# Editing a nanobody against the KH-like domain of Der

The starting design is a 125-residue nanobody directed at the KH-like domain of the GTPase Der from Allorhizobium ampelinum.

Target sequence: KRISTAKLNRWLDSVQTQHPPPAVSGRRLKLKYMTQVKARPPAFMISCTRPDSVPESYIRYLTNGLRADFNMPGVPIRIHLKASE

Starting nanobody: EVQLLESGGGLVQPGGSLRLSCAASGRTFSTIYMGWFRQAPGKGREFVATIRWRSGGTYYGDSVKGRFTISRDNSKNTAYLQMNSLRAEDTAVYYCAASEILTLTWYDPSAYKYWGQGTQVTVSS

Predicted starting complex, target first:
Amino acid sequence: KRISTAKLNRWLDSVQTQHPPPAVSGRRLKLKYMTQVKARPPAFMISCTRPDSVPESYIRYLTNGLRADFNMPGVPIRIHLKASE
Amino acid sequence: EVQLLESGGGLVQPGGSLRLSCAASGRTFSTIYMGWFRQAPGKGREFVATIRWRSGGTYYGDSVKGRFTISRDNSKNTAYLQMNSLRAEDTAVYYCAASEILTLTWYDPSAYKYWGQGTQVTVSS
């Protein structure tokens, strides 16, 4: 299953508004851009500020949300975060 | 680009200790994990240990927990693997690896973009 980049980024904005990533040292973490890099199994790359500051529990939140919001129950999903360029 | 150089391998008796070093150079500012994998002859690469570079959080393979300790020295861009209570089954080529992605699958070699050339560790009487 492939999800369009436009849908993914609208979703990414929505989930961050509901549950923002934790602030680190008074600075906001922002997940800036998301793409699907592989369809089988589904794998997604998210560019963000300071990815090393994102807790693993937030990746689980994104994974669970993606499964629910795009109707992929039981699907193994990989989410990778990297620094914005 | 990141270059990784392992050192500290060698021959050691069962029950002995050895410390591996992995010096990173180049554009290391995006490094999220630095870790170790090992490969014995005829086997695939096995996850040994990794450290989340900025936070210092550590993760270990089941076969080495309690015996190996990963650490880092940020001022030298170097990771260390202290290997205690070594056994014959620890004999392998040990590879340093570095990743620029944050992921729940940090134990998977595919998460790591940069690799050293490997250093041999042999545990024998």

Every structure and binding effect described here is a computer prediction, not a measurement. Numbering runs sequentially along each chain, without an antibody numbering scheme.

The nanobody sits across a helical stretch and a neighboring strand of the target. In CDR3, I101, L102 and L104 cover a largely nonpolar surface, L102 pairs its backbone with target L81, and D108 forms a salt bridge with target R78. CDR1 and CDR2 meet the helical stretch around target D52 and E56. Each mutant is compared with the parent sequence, meaning the best design so far.

## Y33->F, S55->Y and L102->F

This mutant is predicted to bind much more weakly, with no reliable bound structure. In the parent, Y33 only grazes target E56, S55 has no lasting contact, and L102 nestles against target V54, I59 and L81. A rigid ring at 102 might disturb that fit, but the three edits cannot be judged separately.

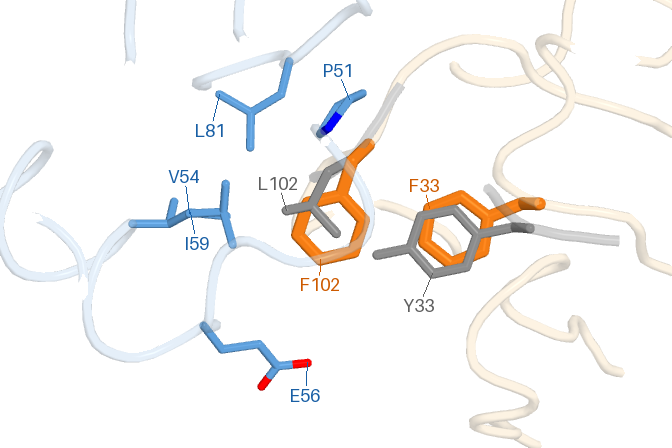
L102->F and Y33->F near target V54, E56, I59 and L81, with old side chains gray, new ones orange and target residues blue. Dashes in these pictures mark polar contacts in a single prediction; only those that persist from model to model count as bonds in the text.

## I32->T

Predicted binding becomes far weaker, and the nanobody has no convincing placement. I32 in CDR1 rests on target P51 and D52. Threonine is smaller and more polar, so it probably makes a poorer cover for the proline ring.

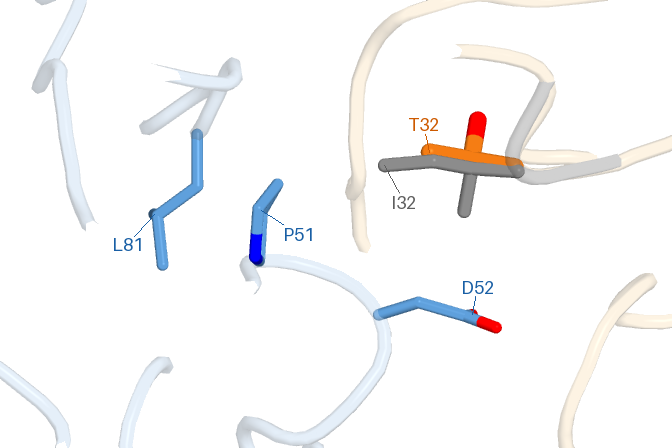
I32->T beside target P51 and D52, with the mutant overlaid on the parent's pose.

## L102->F, T103->F and L104->G

Together these edits are predicted to weaken binding greatly, leaving the complex unresolved. Besides altering L102, they remove the hydroxyl of T103, which hydrogen-bonds to target H80, and the side chain of L104, which lies against target E56 and I59. Glycine may also loosen the loop.

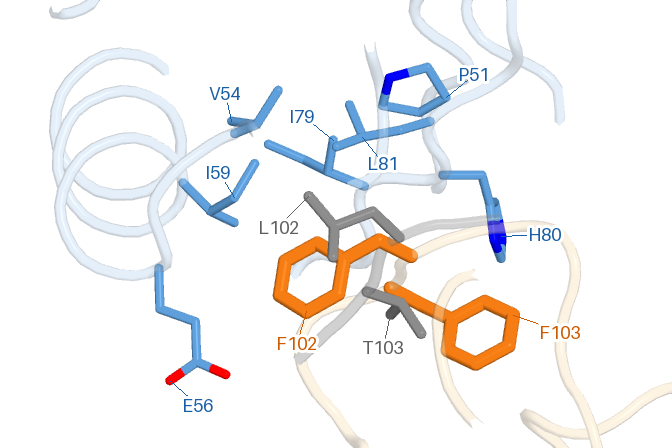
L102->F and T103->F near target V54, I59, H80 and L81.

## R52->H

The histidine mutant is expected to bind much more weakly and has no dependable pose. R52 in CDR2 hydrogen-bonds to the backbone of target D52 and V54. Histidine is shorter and mostly uncharged, so it plausibly loses those bonds with nothing in this parent to compensate.

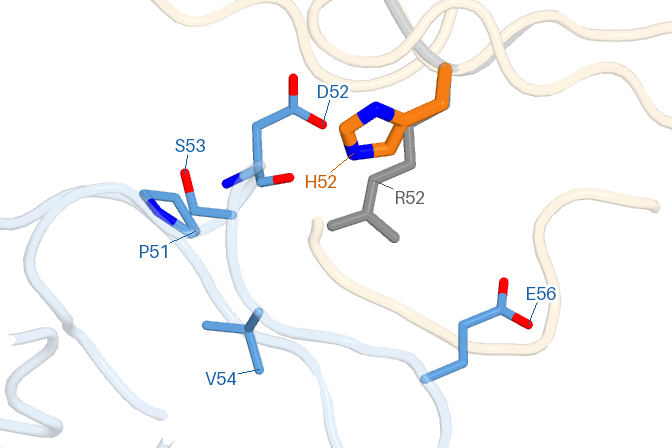
R52->H near target D52 and V54, superposed on the parent's pose.

## D108->E

With this edit, the nanobody is predicted to bind more tightly. Both acids form a salt bridge with target R78, so the kind of contact is unchanged. Glutamate's extra methylene may let it meet the arginine with less strain. The mutant becomes the parent sequence.

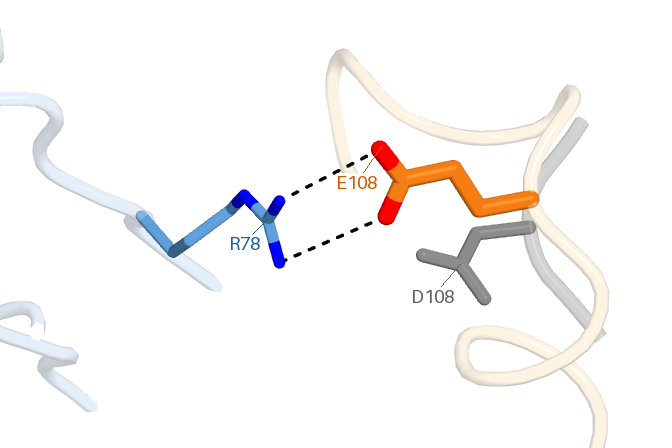
D108->E next to target R78.

## I101->W, T105->W and E108->Y

The prediction is for much weaker binding, without a settled complex. In the parent, I101 contacts target M45 and H80, while T105 and E108 both engage target R78. Large rings could crowd this strand surface, and tyrosine cannot keep the salt bridge.

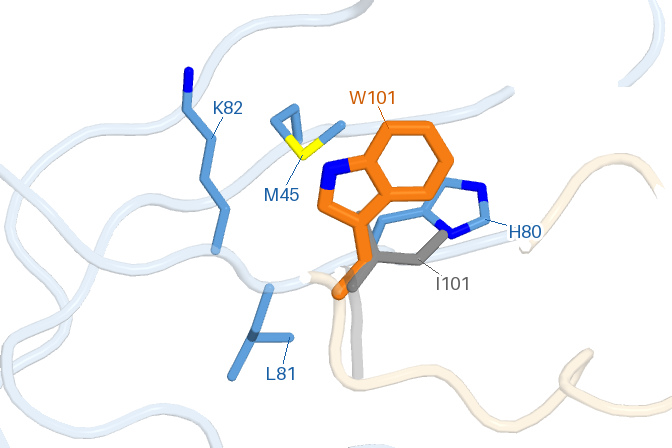
I101->W near target M45, H80 and K82.

## R52->Y, Y59->H and T105->R

This combination is predicted to bind far more weakly, and its position on the target is uncertain. It replaces R52, which in this parent also forms a salt bridge with target D52, and Y59, a hydrogen-bond partner of target E56. Arginine at 105 could also be repelled by target R78.

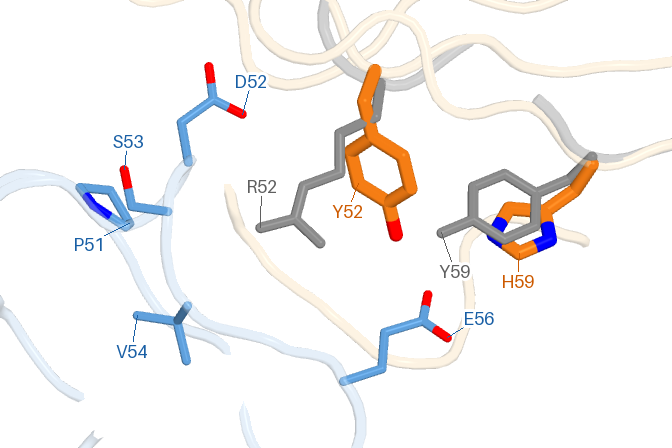
R52->Y and Y59->H near target D52 and E56, laid over the parent's pose.

## R52->K, R54->D and L104->D

Computed binding is much weaker, with no credible arrangement of the two chains. Lysine keeps the charge at 52, but the other edits add acids to an acidic neighborhood: the parent's R54 touches target D52, and L104 lies on target E56, I59 and R60. Repulsion and lost nonpolar packing are both possible causes.

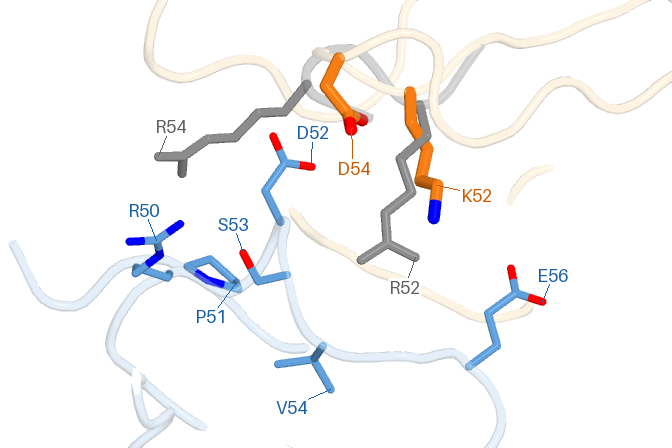
R52->K and R54->D around target R50, D52 and E56, overlaid on the parent's pose.

## Y59->Q

Glutamine here is predicted to make the nanobody bind more weakly. Y59 leans on target E56 and hydrogen-bonds to it, whereas Q59 keeps no stable contact. Glutamine can donate hydrogen bonds too, so what it lacks is probably the reach and rigidity of tyrosine.

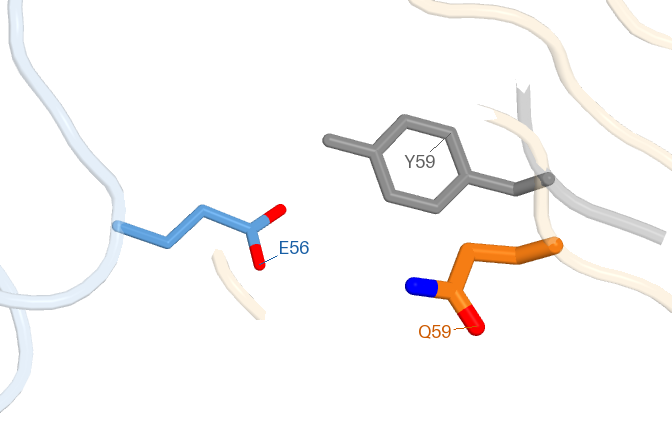
Y59->Q beside target E56.

## I32->N, R52->E and L102->F

The mutant is expected to bind far more weakly, and no trustworthy complex emerges. Asparagine makes position 32 polar, and glutamate at 52 would face target D52 with a like charge where there was a salt bridge. Either could account for the loss, so it says little about phenylalanine at 102.

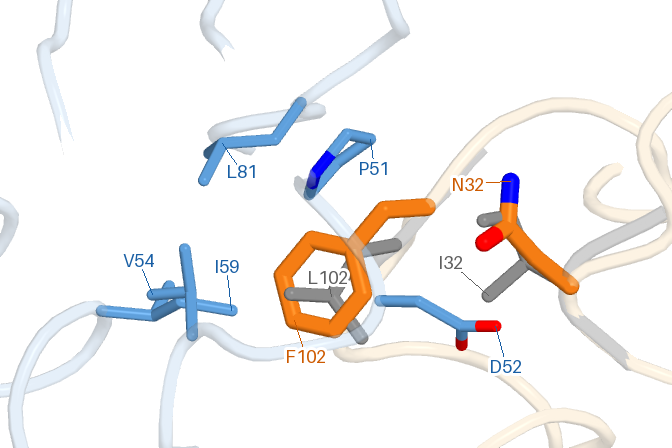
L102->F and I32->N near target P51, D52, V54 and L81, superposed on the parent's pose.

## R52->V, I101->W and L104->V

A large drop in binding is predicted, with the pose left undetermined. Valine cannot make the side-chain hydrogen bonds of R52, and at 104 it offers less reach toward target E56, I59 and R60. Tryptophan may be too bulky at 101, although none of these effects is isolated.

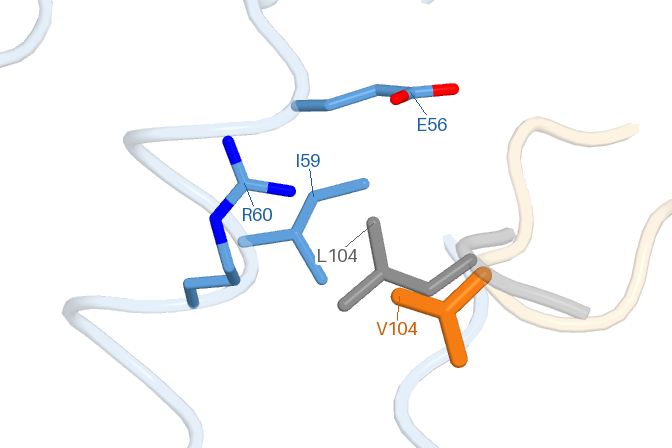
L104->V facing target E56, I59 and R60, laid over the parent's pose.

## R52->Y, E100->V and L104->W

These edits give much weaker predicted binding and no well-defined complex. E100 only brushes target L81 and K82, so there is little direct contact to lose there. Removing the bonds of R52 or forcing tryptophan into the space of L104 seems a likelier cause.

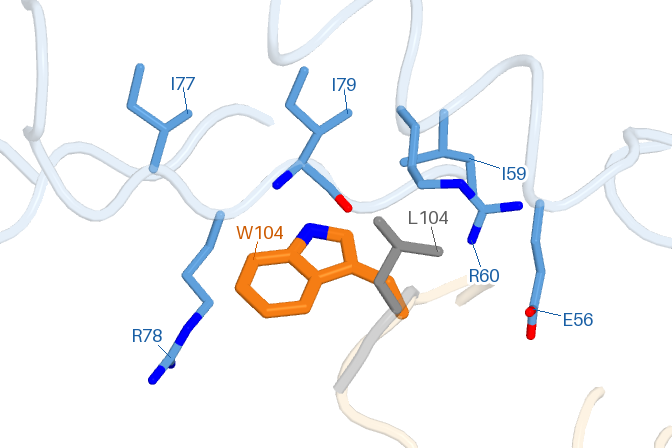
L104->W among target E56, I59, R60 and I79, overlaid on the parent's pose.

## G57->N, E100->D and A111->V

This mutant is predicted to bind more tightly. The contacts do not explain why. Positions 57 and 111 have no steady partner before or after, and D100, like E100, merely skims target L81 and K82.

Elsewhere, I101 loses contact with target M45, T103 and W106 lose their hydrogen bonds to target H80 and E56, and binder K113 approaches the like charge of target K82. An effect on loop shape is conceivable. All three edits pass into the parent sequence.

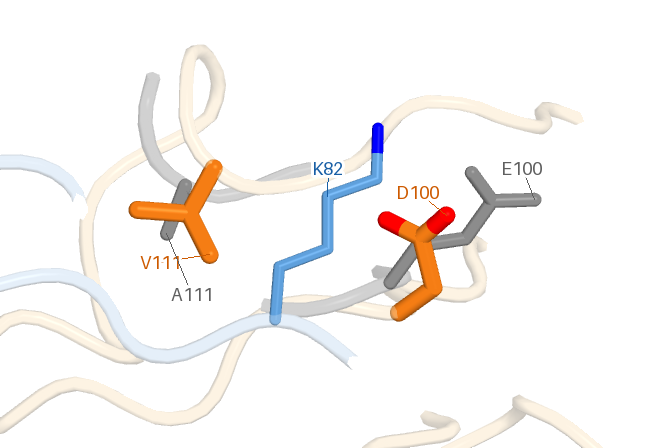
E100->D and A111->V, shown with target K82.

## R52->L, I101->L and L102->Y

Tighter binding is predicted for this trio. L52 gives up the arginine's hydrogen bonds to the backbone of target D52 and V54. Y102 keeps the leucine's contacts and backbone pairing, extends to target P51 and D52, and adds its own hydrogen bond to the backbone of target V54. Tyrosine thus appears to take over part of the arginine's job, which may be why R52 can be spared here.

L101 also spreads from target H80 to target M45 and K82. Binder K113 moves away from target K82, while I32 and R54 lose packing against target P51 and D52, respectively. The gain belongs to the set as a whole, which is carried forward.

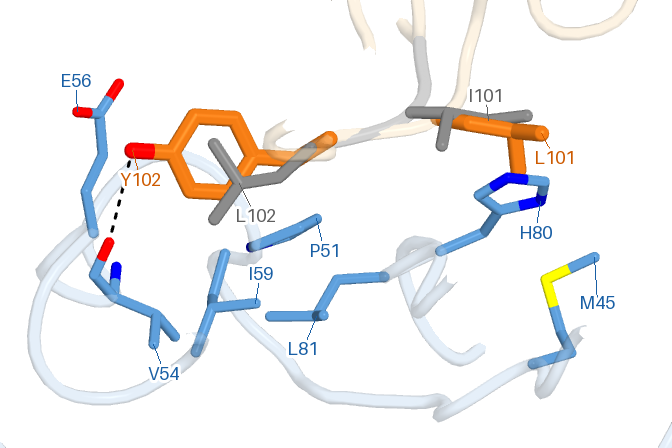
L102->Y and I101->L against target M45, P51, V54, I59, H80 and L81.

## L52->P, Y59->F and Y102->F

The nanobody is now predicted to bind more weakly. F102 retains most of the packing and the backbone pairing with target L81, but loses both contact and hydrogen bond with target V54. F59 likewise loses the bond to target E56.

This suggests that the tyrosine hydroxyls matter. However, P52 also drops a marginal contact with target D52 and may distort CDR2, and binder K113 again nears target K82.

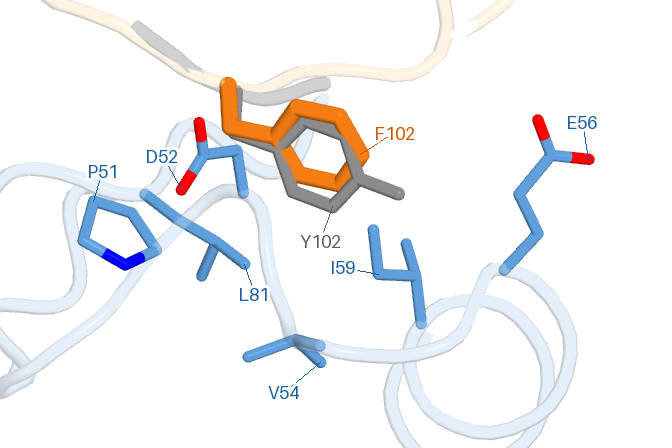
Y102->F near target P51, V54, I59 and L81.

## I32->H, D100->E and T105->D

This mutant is predicted to bind much more weakly. In the current parent, D100 forms a salt bridge with target K82, which E100 fails to keep. H32 touches target P51 as well as D52, D105 still lies against target R78, and R54 regains packing on target D52.

The lost bridge may contribute, as may the cost of shielding polar groups from water, but the contacts do not fully explain so large a drop.

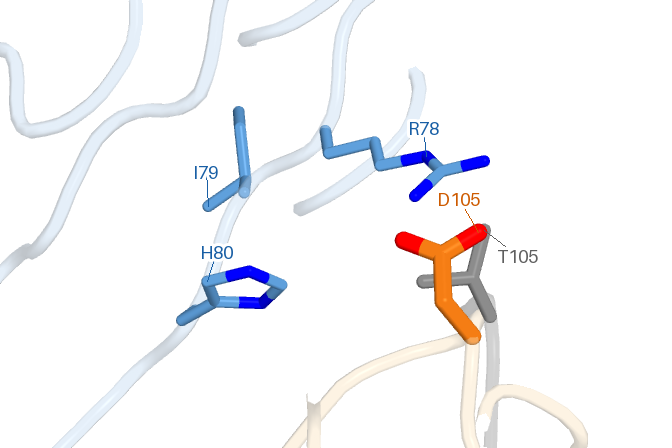
T105->D beside target R78, I79 and H80.

## R54->S, D100->N and T103->I

Binding is predicted to be far weaker, with no reliable pose. The edits remove the charges that pair R54 with target D52 and D100 with target K82, along with the T103 hydroxyl, where the parent hydrogen-bonds to the backbone of target I79. The combined loss of polar anchors is a plausible explanation.

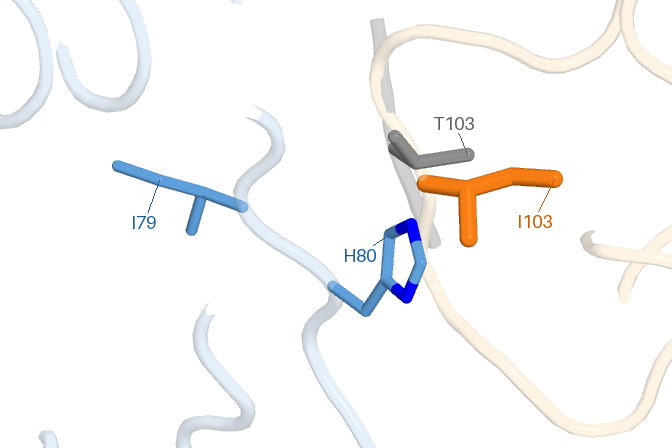
T103->I near target I79 and H80, superposed on the parent's pose.

## What the target wants from a binder

The best design carries R52->L, G57->N, E100->D, I101->L, L102->Y, D108->E and A111->V. It is predicted to bind much more tightly than the starting design, with a confidently modelled interface.

Final nanobody: EVQLLESGGGLVQPGGSLRLSCAASGRTFSTIYMGWFRQAPGKGREFVATILWRSGNTYYGDSVKGRFTISRDNSKNTAYLQMNSLRAEDTAVYYCAASDLYTLTWYEPSVYKYWGQGTQVTVSS

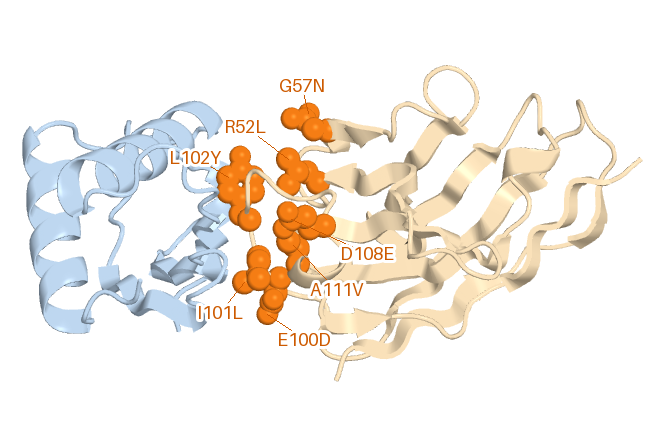
The final complex, with the target pale blue, the binder pale orange and side chains that differ from the start as orange spheres.

The predictions favor a CDR3 core with tyrosine at 102, covering target P51, V54, I59 and L81 and hydrogen-bonding to the target backbone. Leucines flank it, L101 on target M45, H80 and K82, and L104 on target E56, I59 and R60. Small threonines at 103 and 105 follow the strand.

Around this core, they favor matched charges: D100 with target K82, E108 with target R78, and R54 with target D52, despite the nearby target R50. Single edits support glutamate at 108, nonpolar isoleucine at 32, and tyrosine at 59 to reach target E56.

The predictions argue against shrinking I32 to a polar residue, and against replacing R52 unless another side chain, such as Y102, bonds to the backbone of target V54. Tryptophan at 101, 104 or 105 and acids facing target D52 or E56 also look unfavorable, though that evidence comes only from combined edits.